# Editing a minibinder against a Roadblock/LAMTOR2 domain protein

The target is a Roadblock/LAMTOR2 domain-containing protein from a Candidatus Helarchaeota archaeon, and the sequence shown may be just one domain of it.

Target sequence: MRKSEVINKGKLYDRILSKIIRKMSTGSVMLLNNDGLKIAEKTCGFNDSDGIWGSANRLLNAGEHAISELSIRKSQFVNQIFESENYLLMVGPINQDISYAILSSKVNKLSLGMLRLCAQNLREQVNDVDSS

The starting binder has 93 residues: FNAFLSKKSPEEQDKMQRDLIQVLYDWAKKNGAPQSFVSIVDAAESAVDKKEDAENPLGDAQYLIMKTKEKQEFKAALKRVNPEVYNWHFGDS

Predicted starting complex, target first:
Amino acid sequence: MRKSEVINKGKLYDRILSKIIRKMSTGSVMLLNNDGLKIAEKTCGFNDSDGIWGSANRLLNAGEHAISELSIRKSQFVNQIFESENYLLMVGPINQDISYAILSSKVNKLSLGMLRLCAQNLREQVNDVDSS
Amino acid sequence: FNAFLSKKSPEEQDKMQRDLIQVLYDWAKKNGAPQSFVSIVDAAESAVDKKEDAENPLGDAQYLIMKTKEKQEFKAALKRVNPEVYNWHFGDS
């Protein structure tokens, strides 16, 4: 991939993440590569999000392992959802190269249904960028 | 969505939610959606009628649509019926 095409994908990813982060007062949305390194990130209301992407990668690896153990049921891994008192964390695969993490404070008043919709839109739009 | 709606007058909040619900019902009828889908839309409508939080069933219904081949029909219909509700869910800004 040429250097100019890599820069263009980065701008498109940033636009996609901005659509979700604009729905939040406090949270973070990120894309991760297979090694767990951030490809793109948008964060609001936090000063430090570095711990989030490390945790997301560990959760993705554990989730993929757990789903592979369910292979006799032919179930595809879609999302992992973790809830604390004040936050919802959603992580999941997008394609072979990219995964996502969404951290949403409960002050955002974004329901689980809306977060699942956000994740589905994110998945679709990133795949559109990757296939072009 | 609730945070976005809270910035609107009560009449606008009601219209925006009911416009979305109507587009969901119309999509379900056109595409022969299963009763399980219709029940989710019914729950959203019931919540709106009772002045309760409808956000979760509204999100769930749209999530299910976005996994189908007919998702672009839904998005186009919502954009036509209520562009502002469409833009919050699916727009660039």

The site includes a target helix bearing G113, M114, R116, L117, Q120, N121 and E124, the preceding loop with K109, L110 and S111, and another helical stretch with K19, R22 and K23. It mixes nonpolar surface with charged and polar groups.

All structures and binding outcomes here are computed predictions, never experimental measurements. Each variant is compared with the parent sequence, the best design up to that point. Edits always name binder residues.

1. What happens with N56D and Y63N? Predicted affinity falls sharply, and the variant has no reliable bound arrangement. In the parent's helix 4, N56 rests on target S111 and hydrogen-bonds to the backbone of G113, while Y63 covers target R116, L117 and Q120. Asparagine is much smaller than tyrosine and probably leaves that surface exposed, though the charge added at 56 may also contribute.

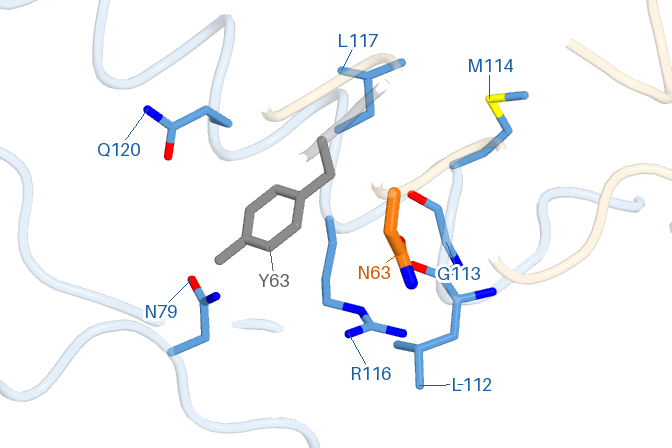
Y63N on the parent's pose near target R116, L117 and Q120, with the old side chain gray, the new one orange and target residues blue. Throughout, dashed lines are the polar contacts of just the one model drawn; the text follows the consensus of the predictions, so the two can differ.

2. How does the binder respond to K67S and K71M? There is a large fall in predicted affinity, with no dependable placement on the target. Binder K67 in helix 4 only grazes target Q120, but K71 in helix 5 forms a salt bridge with target E124. Methionine keeps much of lysine's length without its charge, so losing that pairing is a plausible cause, though the edits are not separated.

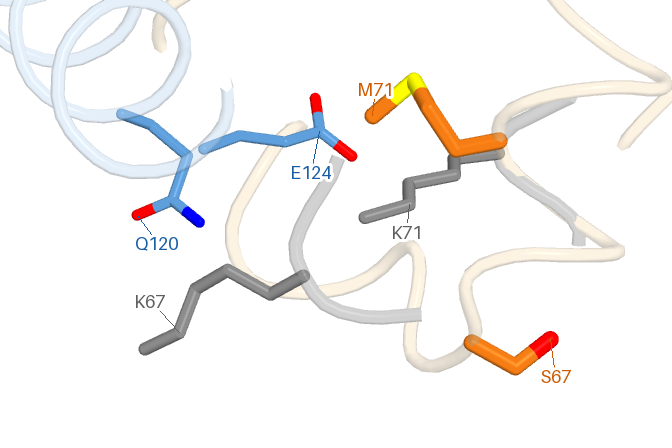
K71M and K67S on the parent's pose, with target Q120 and E124.

3. What do E55T and W88V do? Predicted affinity falls steeply, and the complex becomes uncertain. Binder E55 in helix 4 hydrogen-bonds to the side chain and backbone of target S111 and lies against M114. Binder W88 in helix 6 contacts target K23, L110 and M114. Both replacements are smaller and branch close to the backbone, which may cost reach and helix stability.

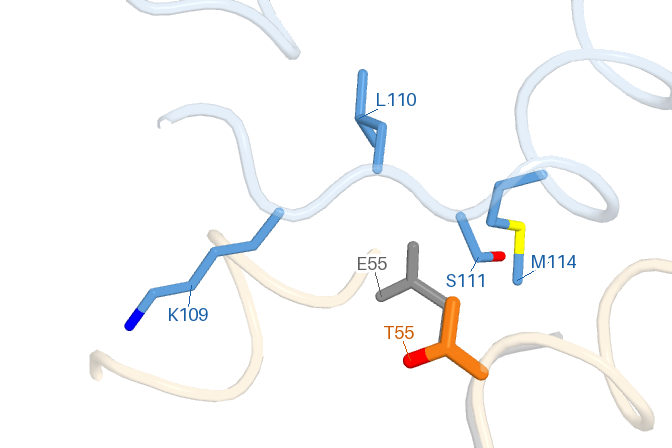
E55T on the parent's pose, beside target K109, L110, S111 and M114.

4. What comes of E55D and K67L? Predicted affinity rises, and both edits enter the parent sequence. The shorter D55 stays against target M114 but gives up the hydrogen bonds to S111, while L67 brushes target Q120 just as lysine does. These local contacts do not explain the gain, and neither edit can take sole credit.

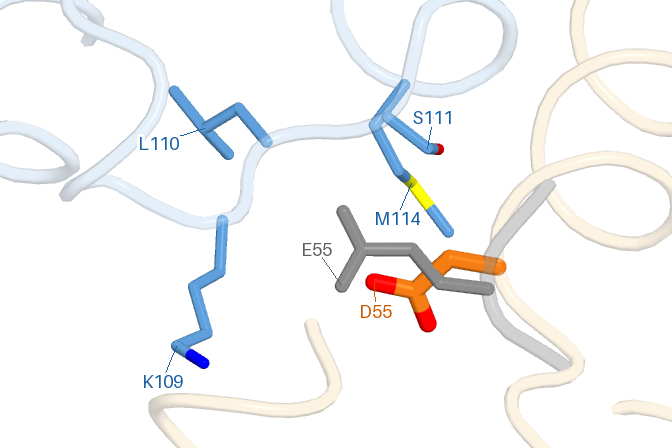
E55D beside target K109, L110, S111 and M114.

5. How does a variant with L58F, Y63F and H89R fare? Its predicted affinity falls far below the parent's, and its position is unresolved. In the parent, L58 skims target M114 and Y63 lies on R116 and Q120. Binder H89 in helix 6 rests on target M114 and makes a backbone hydrogen bond to N121. Added bulk at 58, the missing hydroxyl at 63 or a long, charged arginine near methionine could each be responsible.

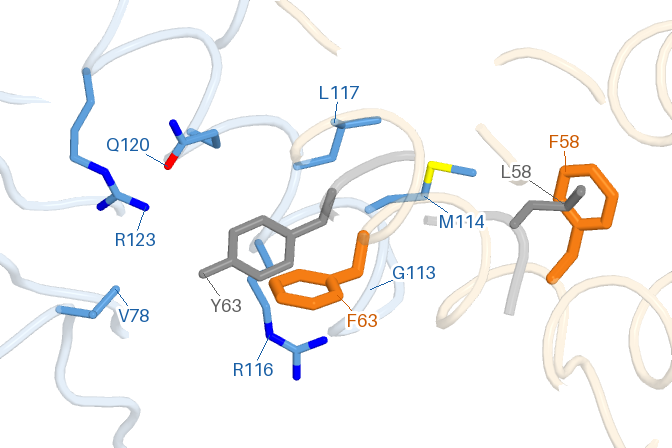
Y63F and L58F on the parent's pose, near target M114, R116, L117 and Q120.

6. What follows from K71L and G91S? Predicted affinity falls heavily, leaving no trustworthy model of the complex. Leucine, like methionine, cannot replace the charge that binder K71 offers target E124. The other edit adds a side chain to a loop glycine at the fringe of target K19, which might restrict the shape of the binder's tail.

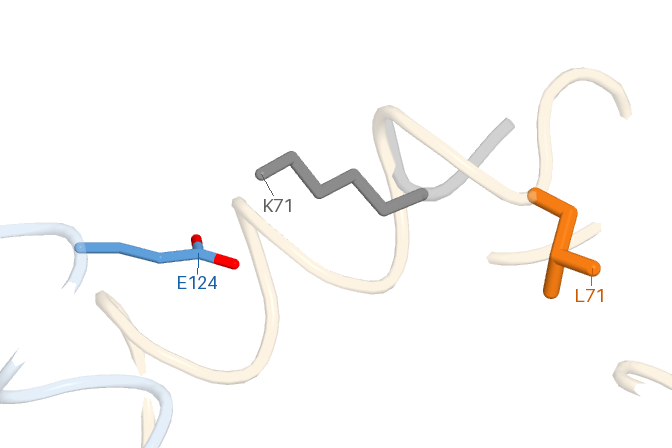
K71L on the parent's pose, opposite target E124.

7. What is the effect of D60P and K71R? The fall in predicted affinity is large, and no clear binding mode emerges. The parent's D60 forms a salt bridge with target R116 from within helix 4, which proline is likely to distort. Arginine at 71 retains a positive charge for target E124, but this pairing of edits cannot show whether it is tolerated.

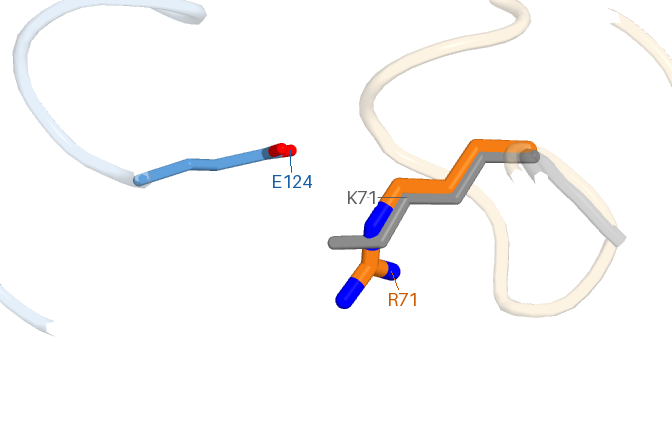
K71R on the parent's pose, opposite target E124.

8. Where do Y63R, L67F and H89R lead? Predicted affinity falls a long way, and the binder cannot be placed with confidence. Arginine at 63 replaces a ring lying on target R116 and Q120, so repulsion from R116 is possible. The variant also enlarges L67 at the edge of target Q120 and again replaces the histidine on M114, leaving the cause ambiguous.

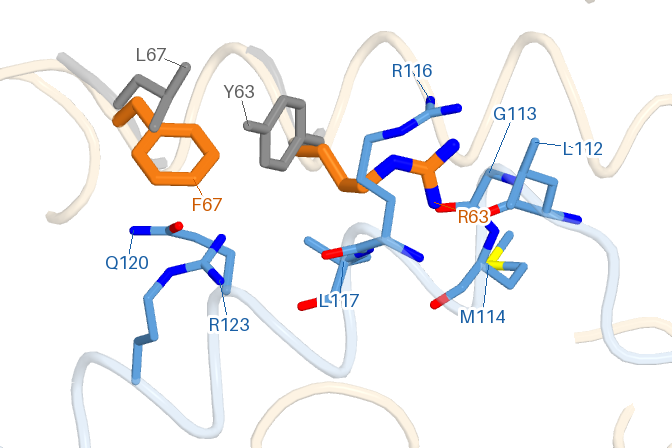
Y63R and L67F on the parent's pose, near target R116, L117, Q120 and R123.

9. What happens when G59I is paired with S93E? Predicted affinity falls drastically, with no settled bound structure. Binder G59 in helix 4 lightly touches target G113, M114 and L117, and isoleucine may not fit where the helices come so close. Terminal S93 bonds to target R22 through a backbone hydrogen bond, which glutamate could in principle preserve.

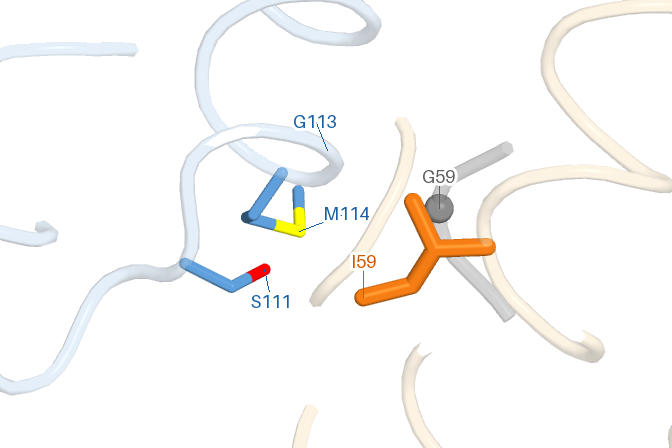
G59I near target S111, G113 and M114.

10. What about G59V with D92A? Predicted affinity falls by a wide margin, and the docking is unreliable. Valine is smaller than isoleucine but still puts a branched group close to target G113, so crowding would fit both results. However, alanine also removes the acid that links the binder's tail to target K19.

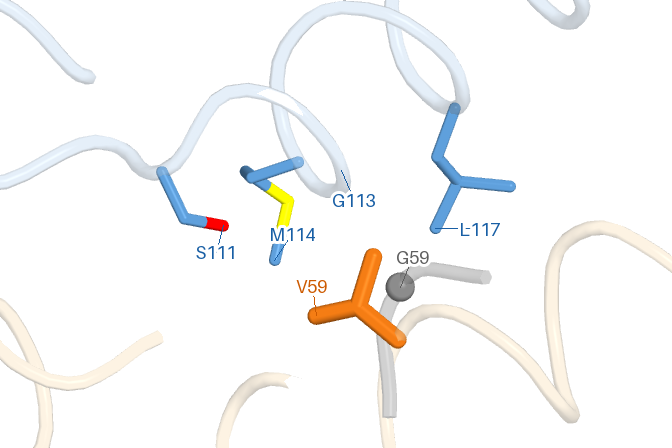
G59V near target S111, G113, M114 and L117.

11. How do D55Y, L58M and L67N change things? They bring a steep fall in predicted affinity and no credible pose. In the parent, D55 rests on target M114, while L58 and L67 only brush M114 and Q120 respectively. A bulky ring at 55 may fit poorly, and asparagine favors a helix less than leucine does, but no single cause stands out.

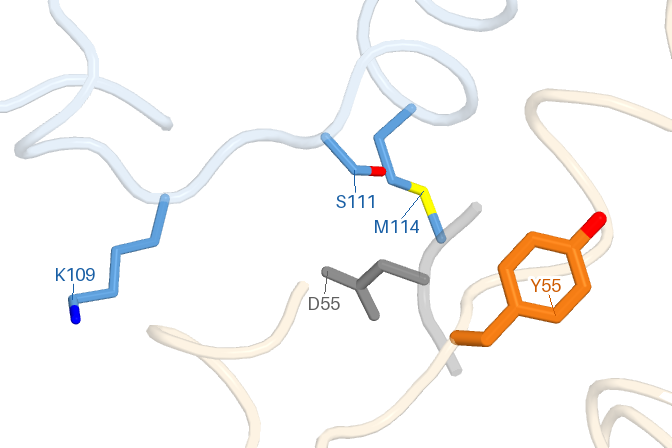
D55Y on the parent's pose, beside target K109, S111 and M114.

12. What results from D55E, Q62N and L67I? Predicted affinity falls greatly, and the bound geometry is undetermined. Glutamate at 55 is compatible with a modelled interface in the starting binder, which casts some suspicion on the other edits. Shortening Q62 in helix 4 may withdraw it from target L117, while isoleucine shifts the branching of the side chain near target Q120.

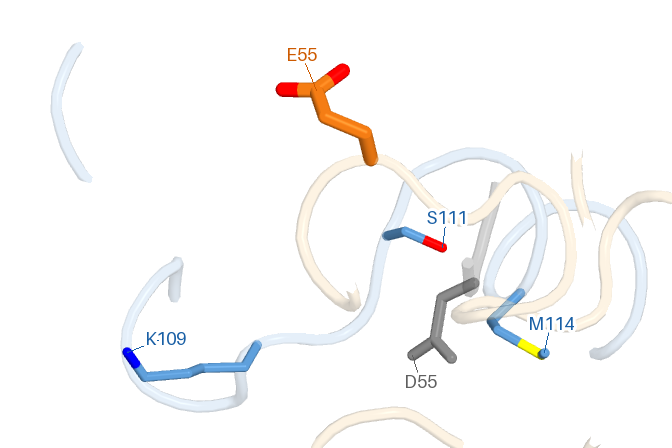
D55E on the parent's pose, beside target K109, S111 and M114.

13. What do F1Y, D55M and Q62L produce? Predicted affinity falls sharply, although the new contacts can be traced. Binder M55 stays on target M114 and adds a backbone hydrogen bond to S111, and L62 keeps the contact with L117. The N-terminal ring, however, leaves M114 and merely grazes K109, while binder W88 loses L110 and M114. Poorer coverage of M114 may contribute, but this is only a partial explanation.

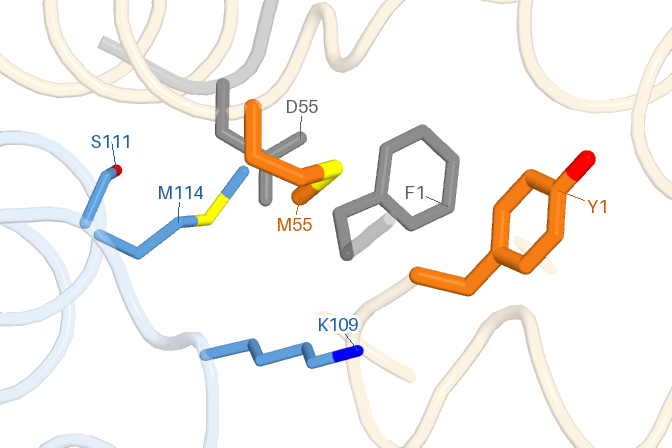
D55M and F1Y near target K109, S111 and M114.

14. How do A3D, N56Y and Y63N play out? A large fall in predicted affinity accompanies an uncertain pose. The parent's N56 hydrogen-bonds to target S111 and the backbone of L112 and G113, a role that probably suits a compact amide better than tyrosine. The variant also removes the ring at 63 from target R116 and Q120, and charges position 3 at the margin of target N108 and K109.

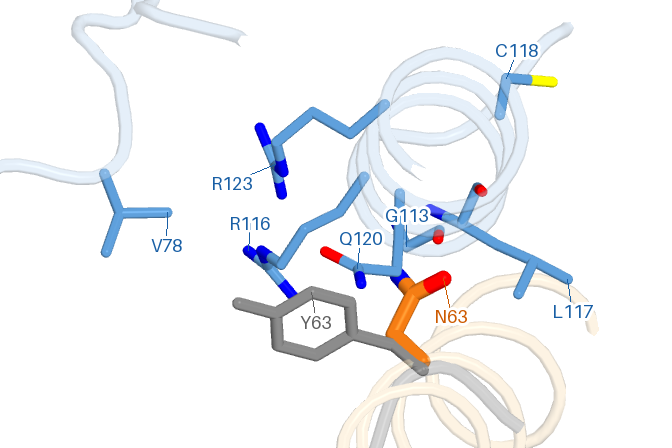
Y63N on the parent's pose, near target R116, L117, Q120 and R123.

15. What is the result of A3L and P57A? Predicted affinity rises, and the parent sequence takes on both edits. In helix 1, leucine settles against target N108, which alanine hardly reaches. Position 57 has no lasting target contact before or after, yet nearby D55 gains packing and hydrogen bonds with target S111. Replacing proline may let helix 4 sit better, though the added contact at 3 could matter as much.

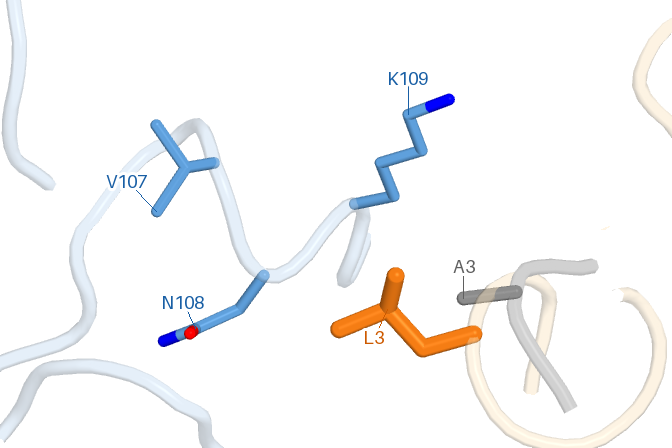
A3L beside target V107, N108 and K109.

16. What happens with A54P, D60Q and Q62M? Predicted affinity rises, and all three edits are carried forward. Binder Q60 trades the salt bridge with target R116 for a hydrogen bond, and flexible, nonpolar M62 reaches M114 as well as L117. P54 has no stable target contact, though proline often suits the start of a helix. Binder N2 gains a hydrogen bond to the backbone of target K109, and W88 gains a backbone hydrogen bond to R22. W88 also loses L110 and M114, as in variant 13, so that loss need not be decisive. Methionine may compensate, but its effect is not isolated.

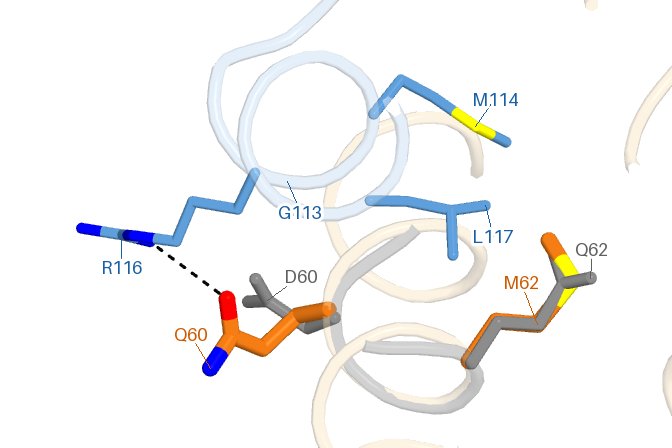
D60Q and Q62M with target G113, M114, R116 and L117.

17. How does the binder take D55E and N56D? Predicted affinity falls, and the parent sequence is retained. Binder E55 keeps target M114 and a hydrogen bond to the backbone of S111, but loses its other S111 contacts. D56 stays on S111 and still bonds to G113, but loses a backbone hydrogen bond to S111. Binder N2 also lets go of target K109. A looser hold on this loop probably accounts for the decline.

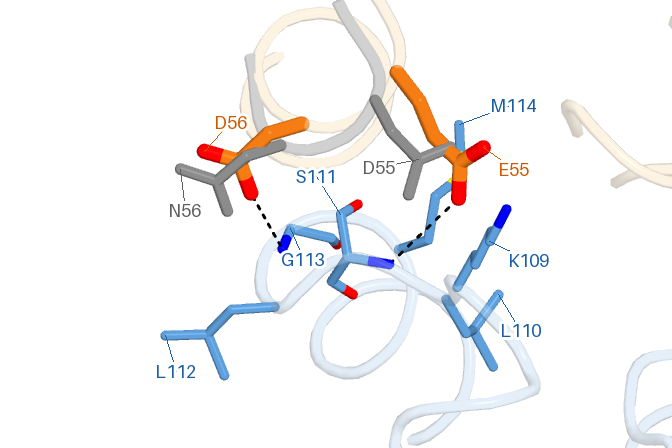
D55E and N56D along target K109 through M114.

The best design overall is variant 16, with predicted affinity far above that of the starting binder. It carries A3L, A54P, E55D, P57A, D60Q, Q62M and K67L.

Final sequence: FNLFLSKKSPEEQDKMQRDLIQVLYDWAKKNGAPQSFVSIVDAAESAVDKKEDPDNALGQAMYLIMLTKEKQEFKAALKRVNPEVYNWHFGDS

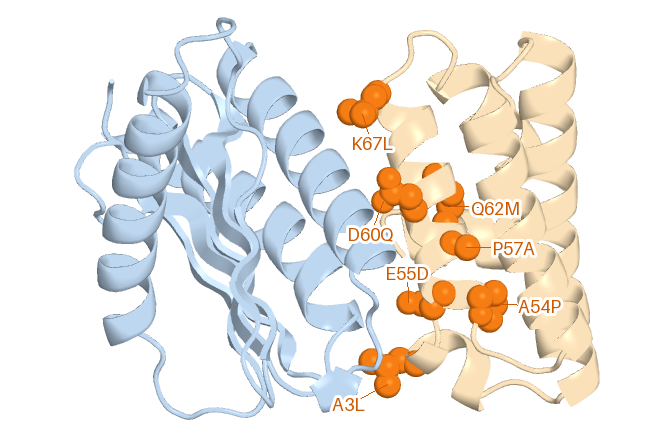
The whole final complex, with the target pale blue, the binder pale orange and side chains that differ from the start as orange spheres.

What does this target want from a binder? The predictions favor a helix with compact polar residues at its beginning: D55 and N56 hydrogen-bond around target S111 and G113. Next come glycine at 59, where space looks tight, and a hydrogen-bonding partner for target R116 at 60, which need not be charged. Nonpolar and aromatic side chains cover the target helix, with binder F1, M62 and H89 on M114, M62 and F90 on L117, Y63 across R116, L117 and Q120, and L67 on Q120.

At the edges, the favored design pairs binder K71 with target E124 and binder D92 with target K19. Binder W88 and L3 lie on target K23, with L3 also on M24 in the final model, while backbone hydrogen bonds tie the binder's C-terminal region to target R22, K23 and N121.

The predictions argue against large side chains at 55 and 56, branched ones at 59, proline within helix 4, replacing Y63, and removing the charges at 71 and 92. Every variant combines several edits, so these preferences are inferences about combinations and remain unproven for any single position.